Mutating a nanobody against an HPr phosphocarrier

The target is an HPr family phosphocarrier from Desulfobulbus: MKTCACDLVVGNRRGVHSRVATRLAGIAAEFGVVLSISRADETVDCSSILDVLALALVEGTNLTLRADGDRAEGALQAALVLLTSQDDS

The starting nanobody, numbered sequentially along the chain: QVQLQESGGGLVQPGGSLRLSCAASGRTFSDYAMGWFRQAPGKGREFVASISANGGFTDYTDSVKGRFTISRDNAKNTMYLQMNNLKPEDTATYYCARGRYWWVSSDESSYDHWGQGTQVTVSS

Predicted structure:
């Protein structure tokens, strides 16, 4: 099992809102990986949009991003771009 | 060209400790994640631990969690592996490696520069 992980700071001015959470789930599905977000002691699977939204990740929040699977590096890179971008349009 | 040199290996009794060091050449050490891999005789090289470029995130293979601690000192271009409570199954050649990116990875293919290795032997 390949694993890639890093820390990051949420860059989106509106935080990780429903459209961002949906795109995270889409990345996990597209790459066939388990994509996880951790904040403090809480970890959620990004395949659950509701669990991601429950983290209430606002701009400036520090979190850990982890991808597990054969395409983990590509998934991590895509999720990094998504989460650190300042706006979603 | 980046060069990596491991040191600190040796013979130690079960339950003992060793601290491995990996010295890197060049001025870009702080831009890249670093990792430790090990290879026992007759086996493939396996992931042990990795640390992100700024040292803020670490990952470990399950069999060493709680016993090994990876760290780095970017001012000295050096990475470390503190190995406590060593077991015979930890016997291997340990390699330091520099990652292609700043994030941690357990995948050997994510690392593009390798040291020559240092031997760790755990035996009574």
């Amino acid at each position: 099992m390949k694993t890639c992980a890093c820390d990051l700071v949420v860059g989106n001015r509106r935080g990780v809102h429903s459209r961002v959470a949906t795109r995270l789930a889409g990345i996990a599905a597209e790459f066939g990986v388990v994509l996880s977000i951790s904040r403090a002691d809480e970890t959620v699977d990004c395949s659950s949009i509701l669990d991601v939204l429950a983290l209430a990740l606002v701009e400036g929040t520090n979190l850990t991003l982890r991808a597990d699977g054969d395409r983990a590096e590509g998934a991590l890179q895509a999720a990094l771009v998504l989460l650190t971008s300042q706006d979603d349009s | 060209q980046v060069q990596l040199q491991e040191s600190g290996g040796g013979l130690v009794q079960p339950g003992g400790s060793l601290r491995l060091s990996c010295a890197a050449s060049g001025r870009t050490f702080s831009d890249y994640a670093m990792g430790w891999f090990r290879q026992a005789p007759g086996k493939g090289r396996e992931f042990v631990a990795s640390i992100s470029a700024n040292g803020g995130f670490t990952d470990y293979t399950d069999s060493v969690k709680g016993r090994f601690t990876i760290s780095r000192d970017n001012a000295k271009n050096t990475m470390y592996l503190q190995m406590n409570n060593l077991k015979p199954e930890d016997t291997a050649t340990y390699y330091c490696a520099r990652g292609r990116y700043w994030w941690v990875s357990s995948d050997e293919s994510s690392y593009d520069h390798w040291g020559q290795g240092t031997q760790v032997t755990v035996s009574s």

All structures and outcomes here are computed, with each effect judged by comparing predicted interfaces rather than by experiment.

Problem: What does Y101F do to the starting design, the first parent?

Solution: Y101F ranks about the same and is not kept. Either ring in this CDR3 position rests against target E73, so the hydroxyl seems dispensable. Elsewhere, binder R100 gains a salt bridge to E73, while binder D59 loses one to target R66.

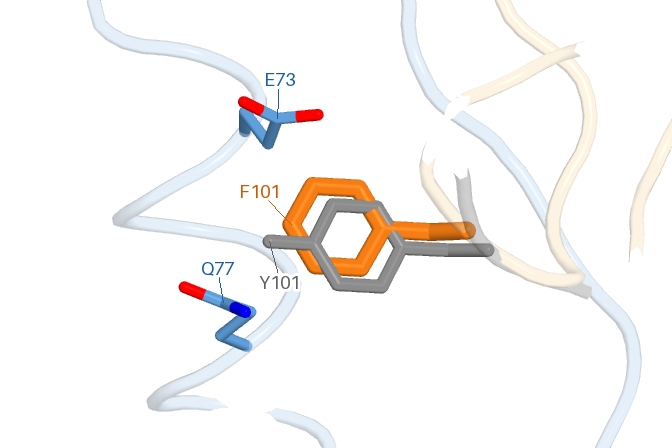
Y101F beside target E73 and Q77, with the old side chain gray, the new one orange and target residues blue. Only one of the repeated predictions is pictured each time, with dashes for its possible hydrogen bonds; the text goes by what most predictions agree on, which may be fewer bonds.

Problem: How does S52R+N54G+S106D fare?

Solution: It ranks far worse, and the model cannot place the nanobody reliably. In the parent, S52 and N54 in CDR2 have no lasting target contact, whereas S106 in CDR3 hydrogen-bonds to the backbone of target T3. Disturbing that pairing could be the cause, but the trial does not separate the mutations.

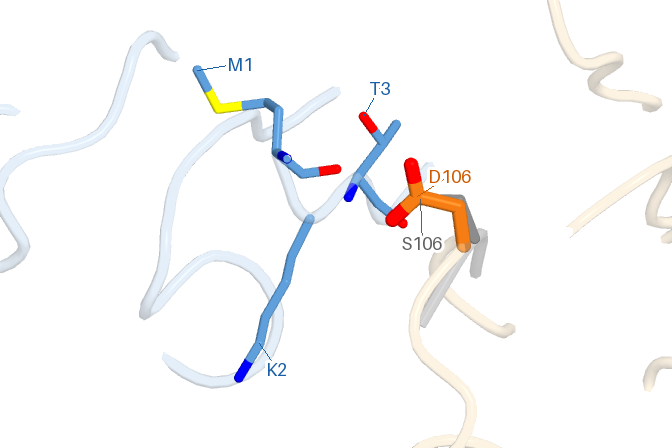
S106D overlaid on the parent's pose, near target M1, K2 and T3.

Problem: What happens with D107H in CDR3?

Solution: D107H is predicted to weaken binding greatly, leaving the binding mode uncertain. Binder D107 lies against target K2 and forms a salt bridge with it. Histidine cannot supply that negative charge, which suggests the pairing is an important anchor.

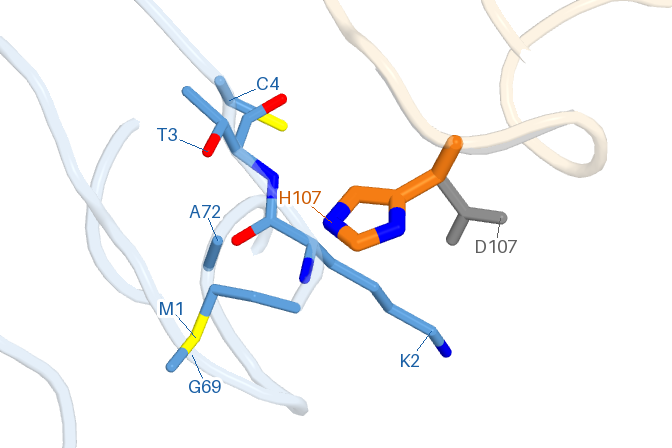
D107H overlaid on the parent's pose, with target M1, K2, T3, C4, G69 and A72.

Problem: What is the effect of S105Y+S106N+S110R?

Solution: This variant is far inferior by the score and has no dependable placement. In the parent, S105 grazes target T3 and C4, S106 bonds to T3, and S110 brushes target E73. Enlarging all three CDR3 serines may crowd the loop, though no single mutation can be blamed.

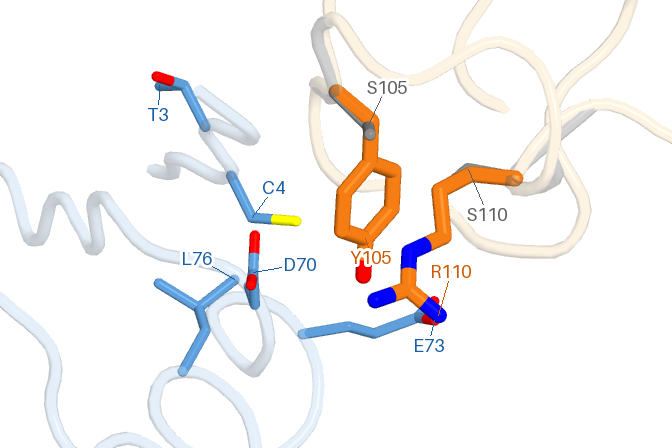
S105Y and S110R overlaid on the parent's pose, with target T3, C4, D70, E73 and L76.

Problem: How does G56S+D59E+S110F compare with the parent?

Solution: It ranks about level, so the parent stays. In CDR2, S56 adds a hydrogen bond to target D7, and E59 preserves the salt bridge to target R66. In CDR3, F110 packs against target E73 and R100 pairs with that glutamate, but S106 loses a hydrogen bond to the target T3 backbone. Gains and losses may cancel.

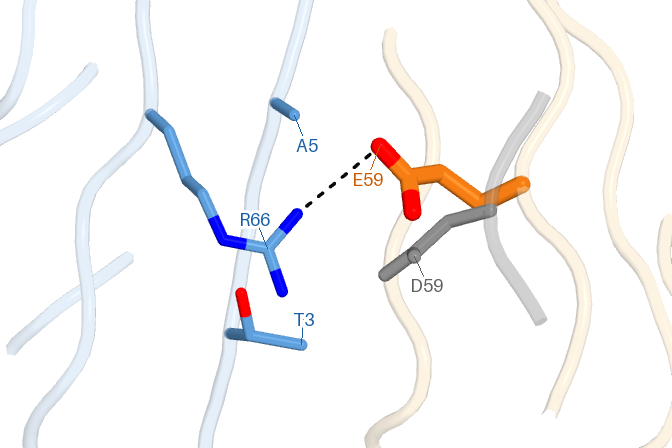
D59E with target T3, A5 and R66.

Problem: What does F57L do in CDR2?

Solution: F57L is predicted to strengthen binding greatly and becomes the parent. Leucine covers the same target strand residues as phenylalanine: A5, C6, D7 and T64. The new contacts lie in CDR3, where W103 reaches target C6 and hydrogen-bonds to target E73, and R100 forms a salt bridge with E73. The smaller hydrophobic side chain may let the whole nanobody settle more snugly.

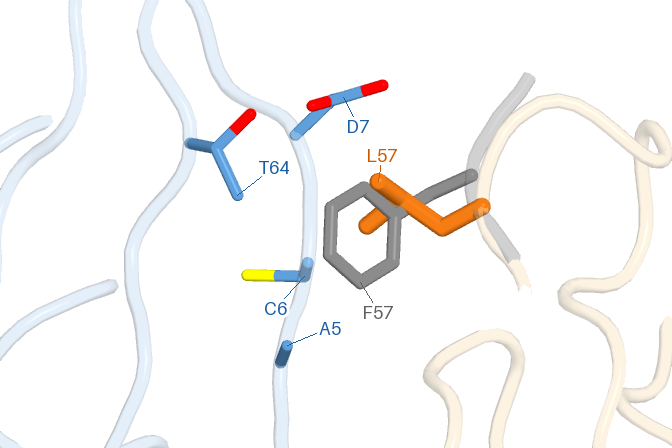
F57L against target A5, C6, D7 and T64.

Problem: What follows from L57K+S105N+S110N?

Solution: The combination ranks far worse, with no trustworthy complex. Lysine puts a charge where binder L57 packs against the target strands. The asparagines replace S105, at the edge of target T3 and C4, and S110, which in this parent hydrogen-bonds to target E73. Any of the three could be responsible.

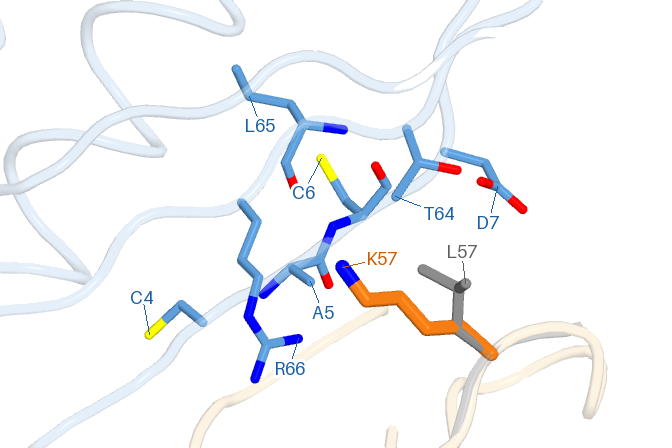
L57K overlaid on the parent's pose, with target C4 to D7 and T64 to R66.

Problem: How does the parent respond to Y101W?

Solution: Y101W leaves predicted binding about unchanged and is set aside. The tyrosine leans on target E73 and hydrogen-bonds to target Q77, while tryptophan hydrogen-bonds to E73 instead. One polar contact with this helix seems about as useful as the other.

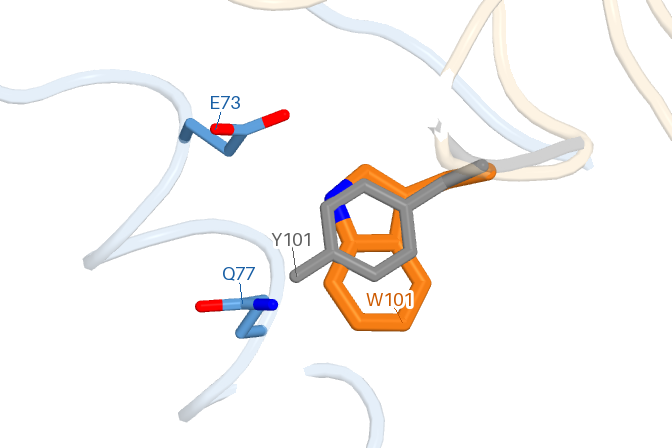
Y101W beside target E73 and Q77.

Problem: What does G56S do on its own?

Solution: G56S is on a par with the parent by the score and is not adopted. Glycine hardly reaches target D7, and serine hydrogen-bonds to it. Such a bond may do little more than replace one with water.

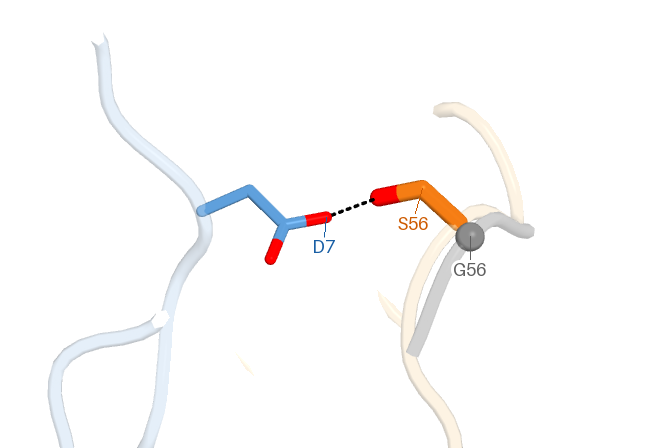
G56S beside target D7.

Problem: How does L57I+R100K+D107E fare?

Solution: This set of conservative mutations ranks worse. Binder I57 keeps target A5, C6 and D7 but loses T64, and K100 fails to hold arginine's salt bridge to target E73. Binder E107 still pairs with target K2. The two lost contacts are plausible causes, though neither is tested alone.

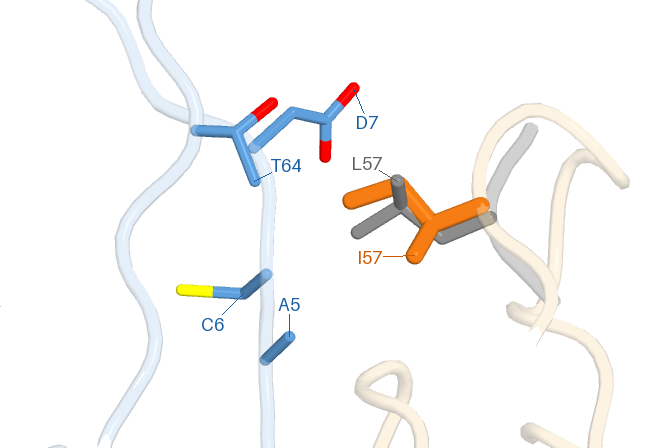
L57I with target A5, C6, D7 and T64.

Problem: What comes of S110N alone?

Solution: S110N is predicted to weaken binding sharply. Asparagine still hydrogen-bonds to target E73, but binder R100 and W103 both lose their polar links to that glutamate. It apparently disturbs the network around E73. Size alone is a poor explanation, since phenylalanine was tolerated here alongside other mutations to the starting design.

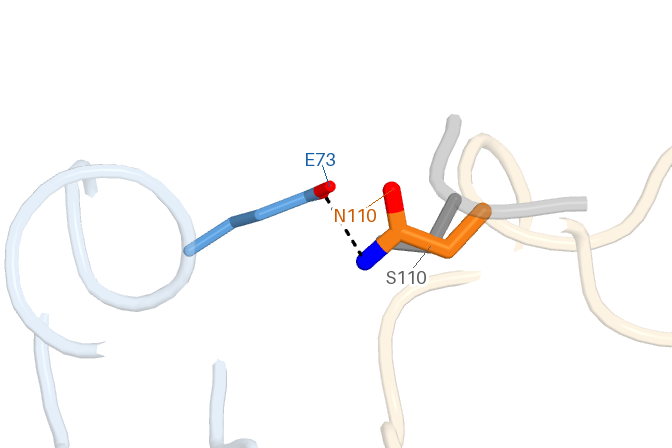
S110N beside target E73.

Problem: What does S105L do in CDR3?

Solution: S105L is far inferior by the score, and the nanobody's position becomes uncertain. The serine only skims target T3 and C4, but it sits between binder V104 and S106, whose backbones pair with the target strand. A larger side chain may pry that pairing apart.

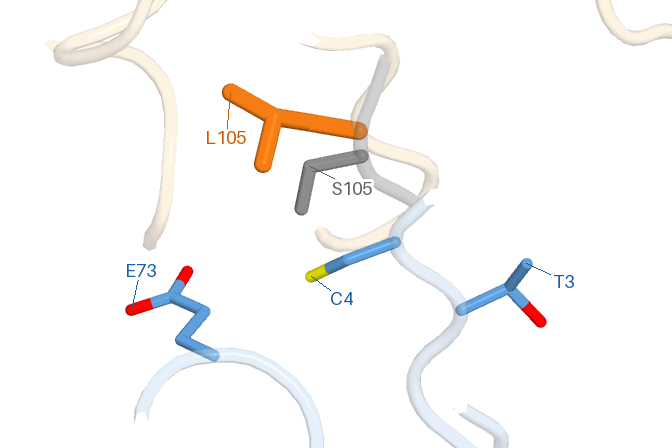
S105L with target T3, C4 and E73.

Problem: What is the outcome of L57W?

Solution: L57W ranks far worse and yields no reliable docking. Leucine fits against target A5, C6, D7 and T64. With leucine ahead of phenylalanine and tryptophan behind both, this patch appears to have limited room.

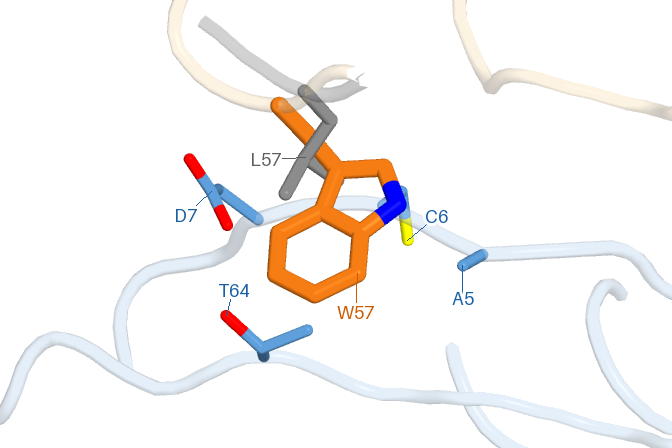
L57W with target A5, C6, D7 and T64.

Problem: How does W102F compare?

Solution: W102F is superior by the score and becomes the parent, joining F57L. In the previous parent, this CDR3 tryptophan packs only against target L80, whereas phenylalanine reaches both L80 and C6. The smaller ring probably fits better into the hydrophobic space between helix and strand.

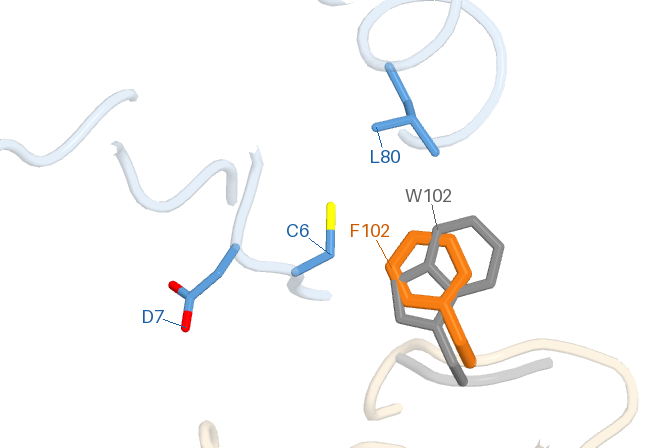
W102F with target C6, D7 and L80.

Problem: What happens with F102W+S105V+S106D?

Solution: Predicted binding weakens greatly, and no convincing complex emerges. Binder position 102 reverts to the less favored ring, and both serines along target T3 and C4 are replaced. Since W102 docked well in earlier parents, the serine mutations are the likelier cause.

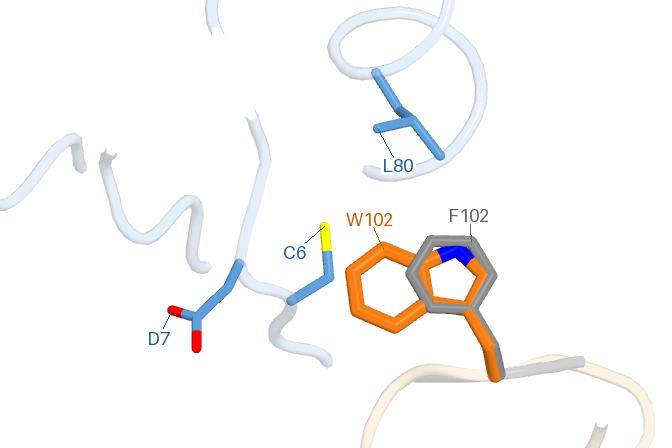
F102W overlaid on the parent's pose, with target C6, D7 and L80.

Problem: What does Y101W do next to binder F102?

Solution: Y101W ranks much like the parent and is not carried forward. Tyrosine rests on target E73, while tryptophan here only brushes E73 and Q77. Losing that packing costs little, so the position seems peripheral.

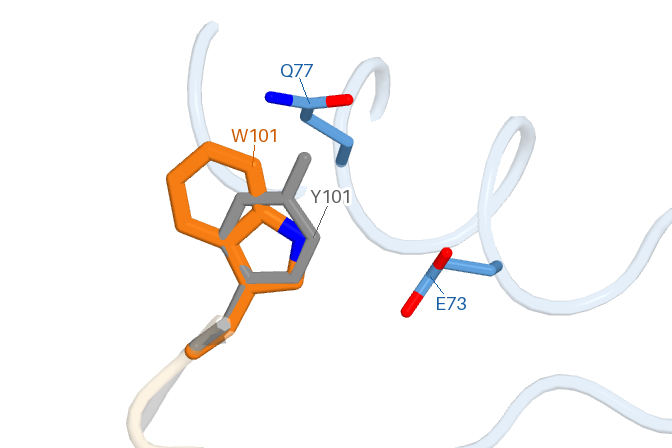
Y101W near target E73 and Q77.

Problem: What does G56S do in the parent carrying F57L+W102F?

Solution: G56S makes no real difference by the score, and the parent stands. Serine again turns a glancing contact with target D7 into a hydrogen bond, without an evident benefit.

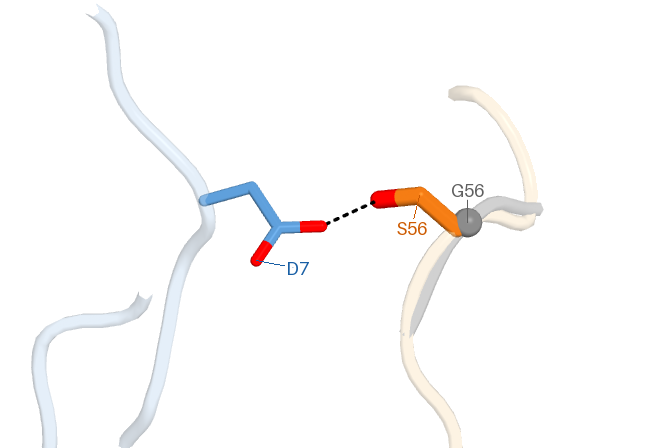
G56S near target D7.

Problem: What is the effect of S105D?

Solution: S105D ranks far worse. Where serine lightly touched target T3 and C4, aspartate presses against C4 and E73, bringing two negative charges together. Binder W103 also loses its hydrogen bond to E73. Repulsion probably contributes, but uncharged leucine fared badly too, so the site also seems short of space.

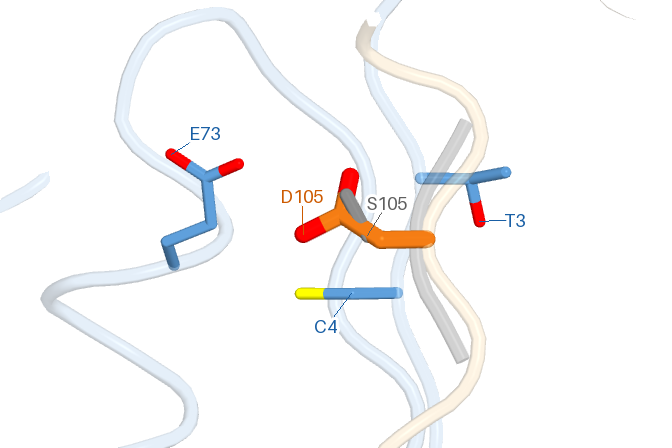
S105D with target T3, C4 and E73.

Problem: How does G56S+D59L+W103Y fare?

Solution: It is predicted to strengthen binding and becomes the parent. Binder S56 hydrogen-bonds to target D7, and L59 packs against target T3, which D59 scarcely reached. Compared with tryptophan, Y103 gives up target L80, adds C4 and a hydrogen bond to Q77, and keeps C6, L76 and the bond to E73. G56S alone was neutral, which points toward the other two mutations, but their shares are unknown.

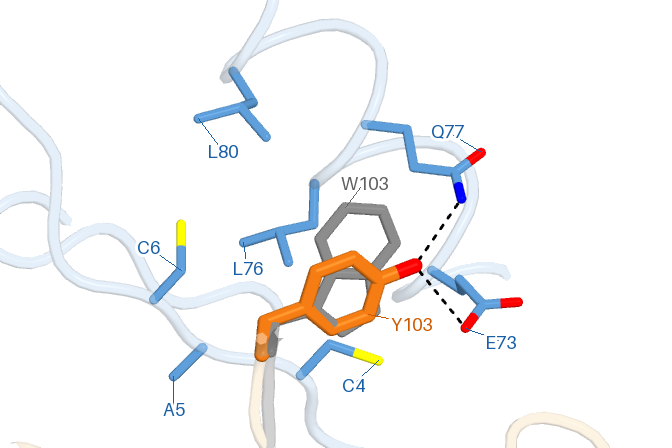
W103Y with target C4, A5, C6, E73, L76, Q77 and L80.

The best design overall carries G56S+F57L+D59L+W102F+W103Y. It ranks far better than the start and has a confidently predicted interface: QVQLQESGGGLVQPGGSLRLSCAASGRTFSDYAMGWFRQAPGKGREFVASISANGSLTLYTDSVKGRFTISRDNAKNTMYLQMNNLKPEDTATYYCARGRYFYVSSDESSYDHWGQGTQVTVSS

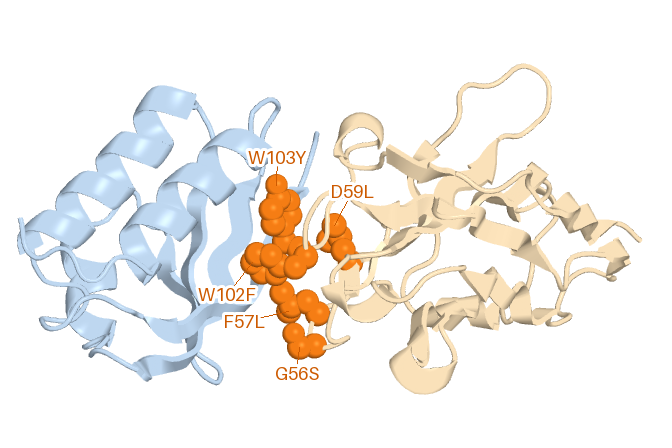
The whole final complex, with the target pale blue, the binder pale orange and side chains that differ from the start as orange spheres.

For this target, the predictions favor moderately sized hydrophobic side chains: leucine at binder position 57 over target A5, C6 and T64, and phenylalanine at 102 between target C6 and L80. Tyrosine at 103, spanning strand and helix, and leucine at 59 are supported only in combination. Binder V104 and S106 pair their backbones with target A5 and T3, an acidic residue at 107 meets target K2, and R100, Y103 and S110 share target E73.

The predictions argue against tryptophan at binder position 57, histidine at 107, asparagine at 110, and anything bulky or acidic in place of S105. Exchanging aromatic rings at 101, or adding serine at 56 alone, changes little.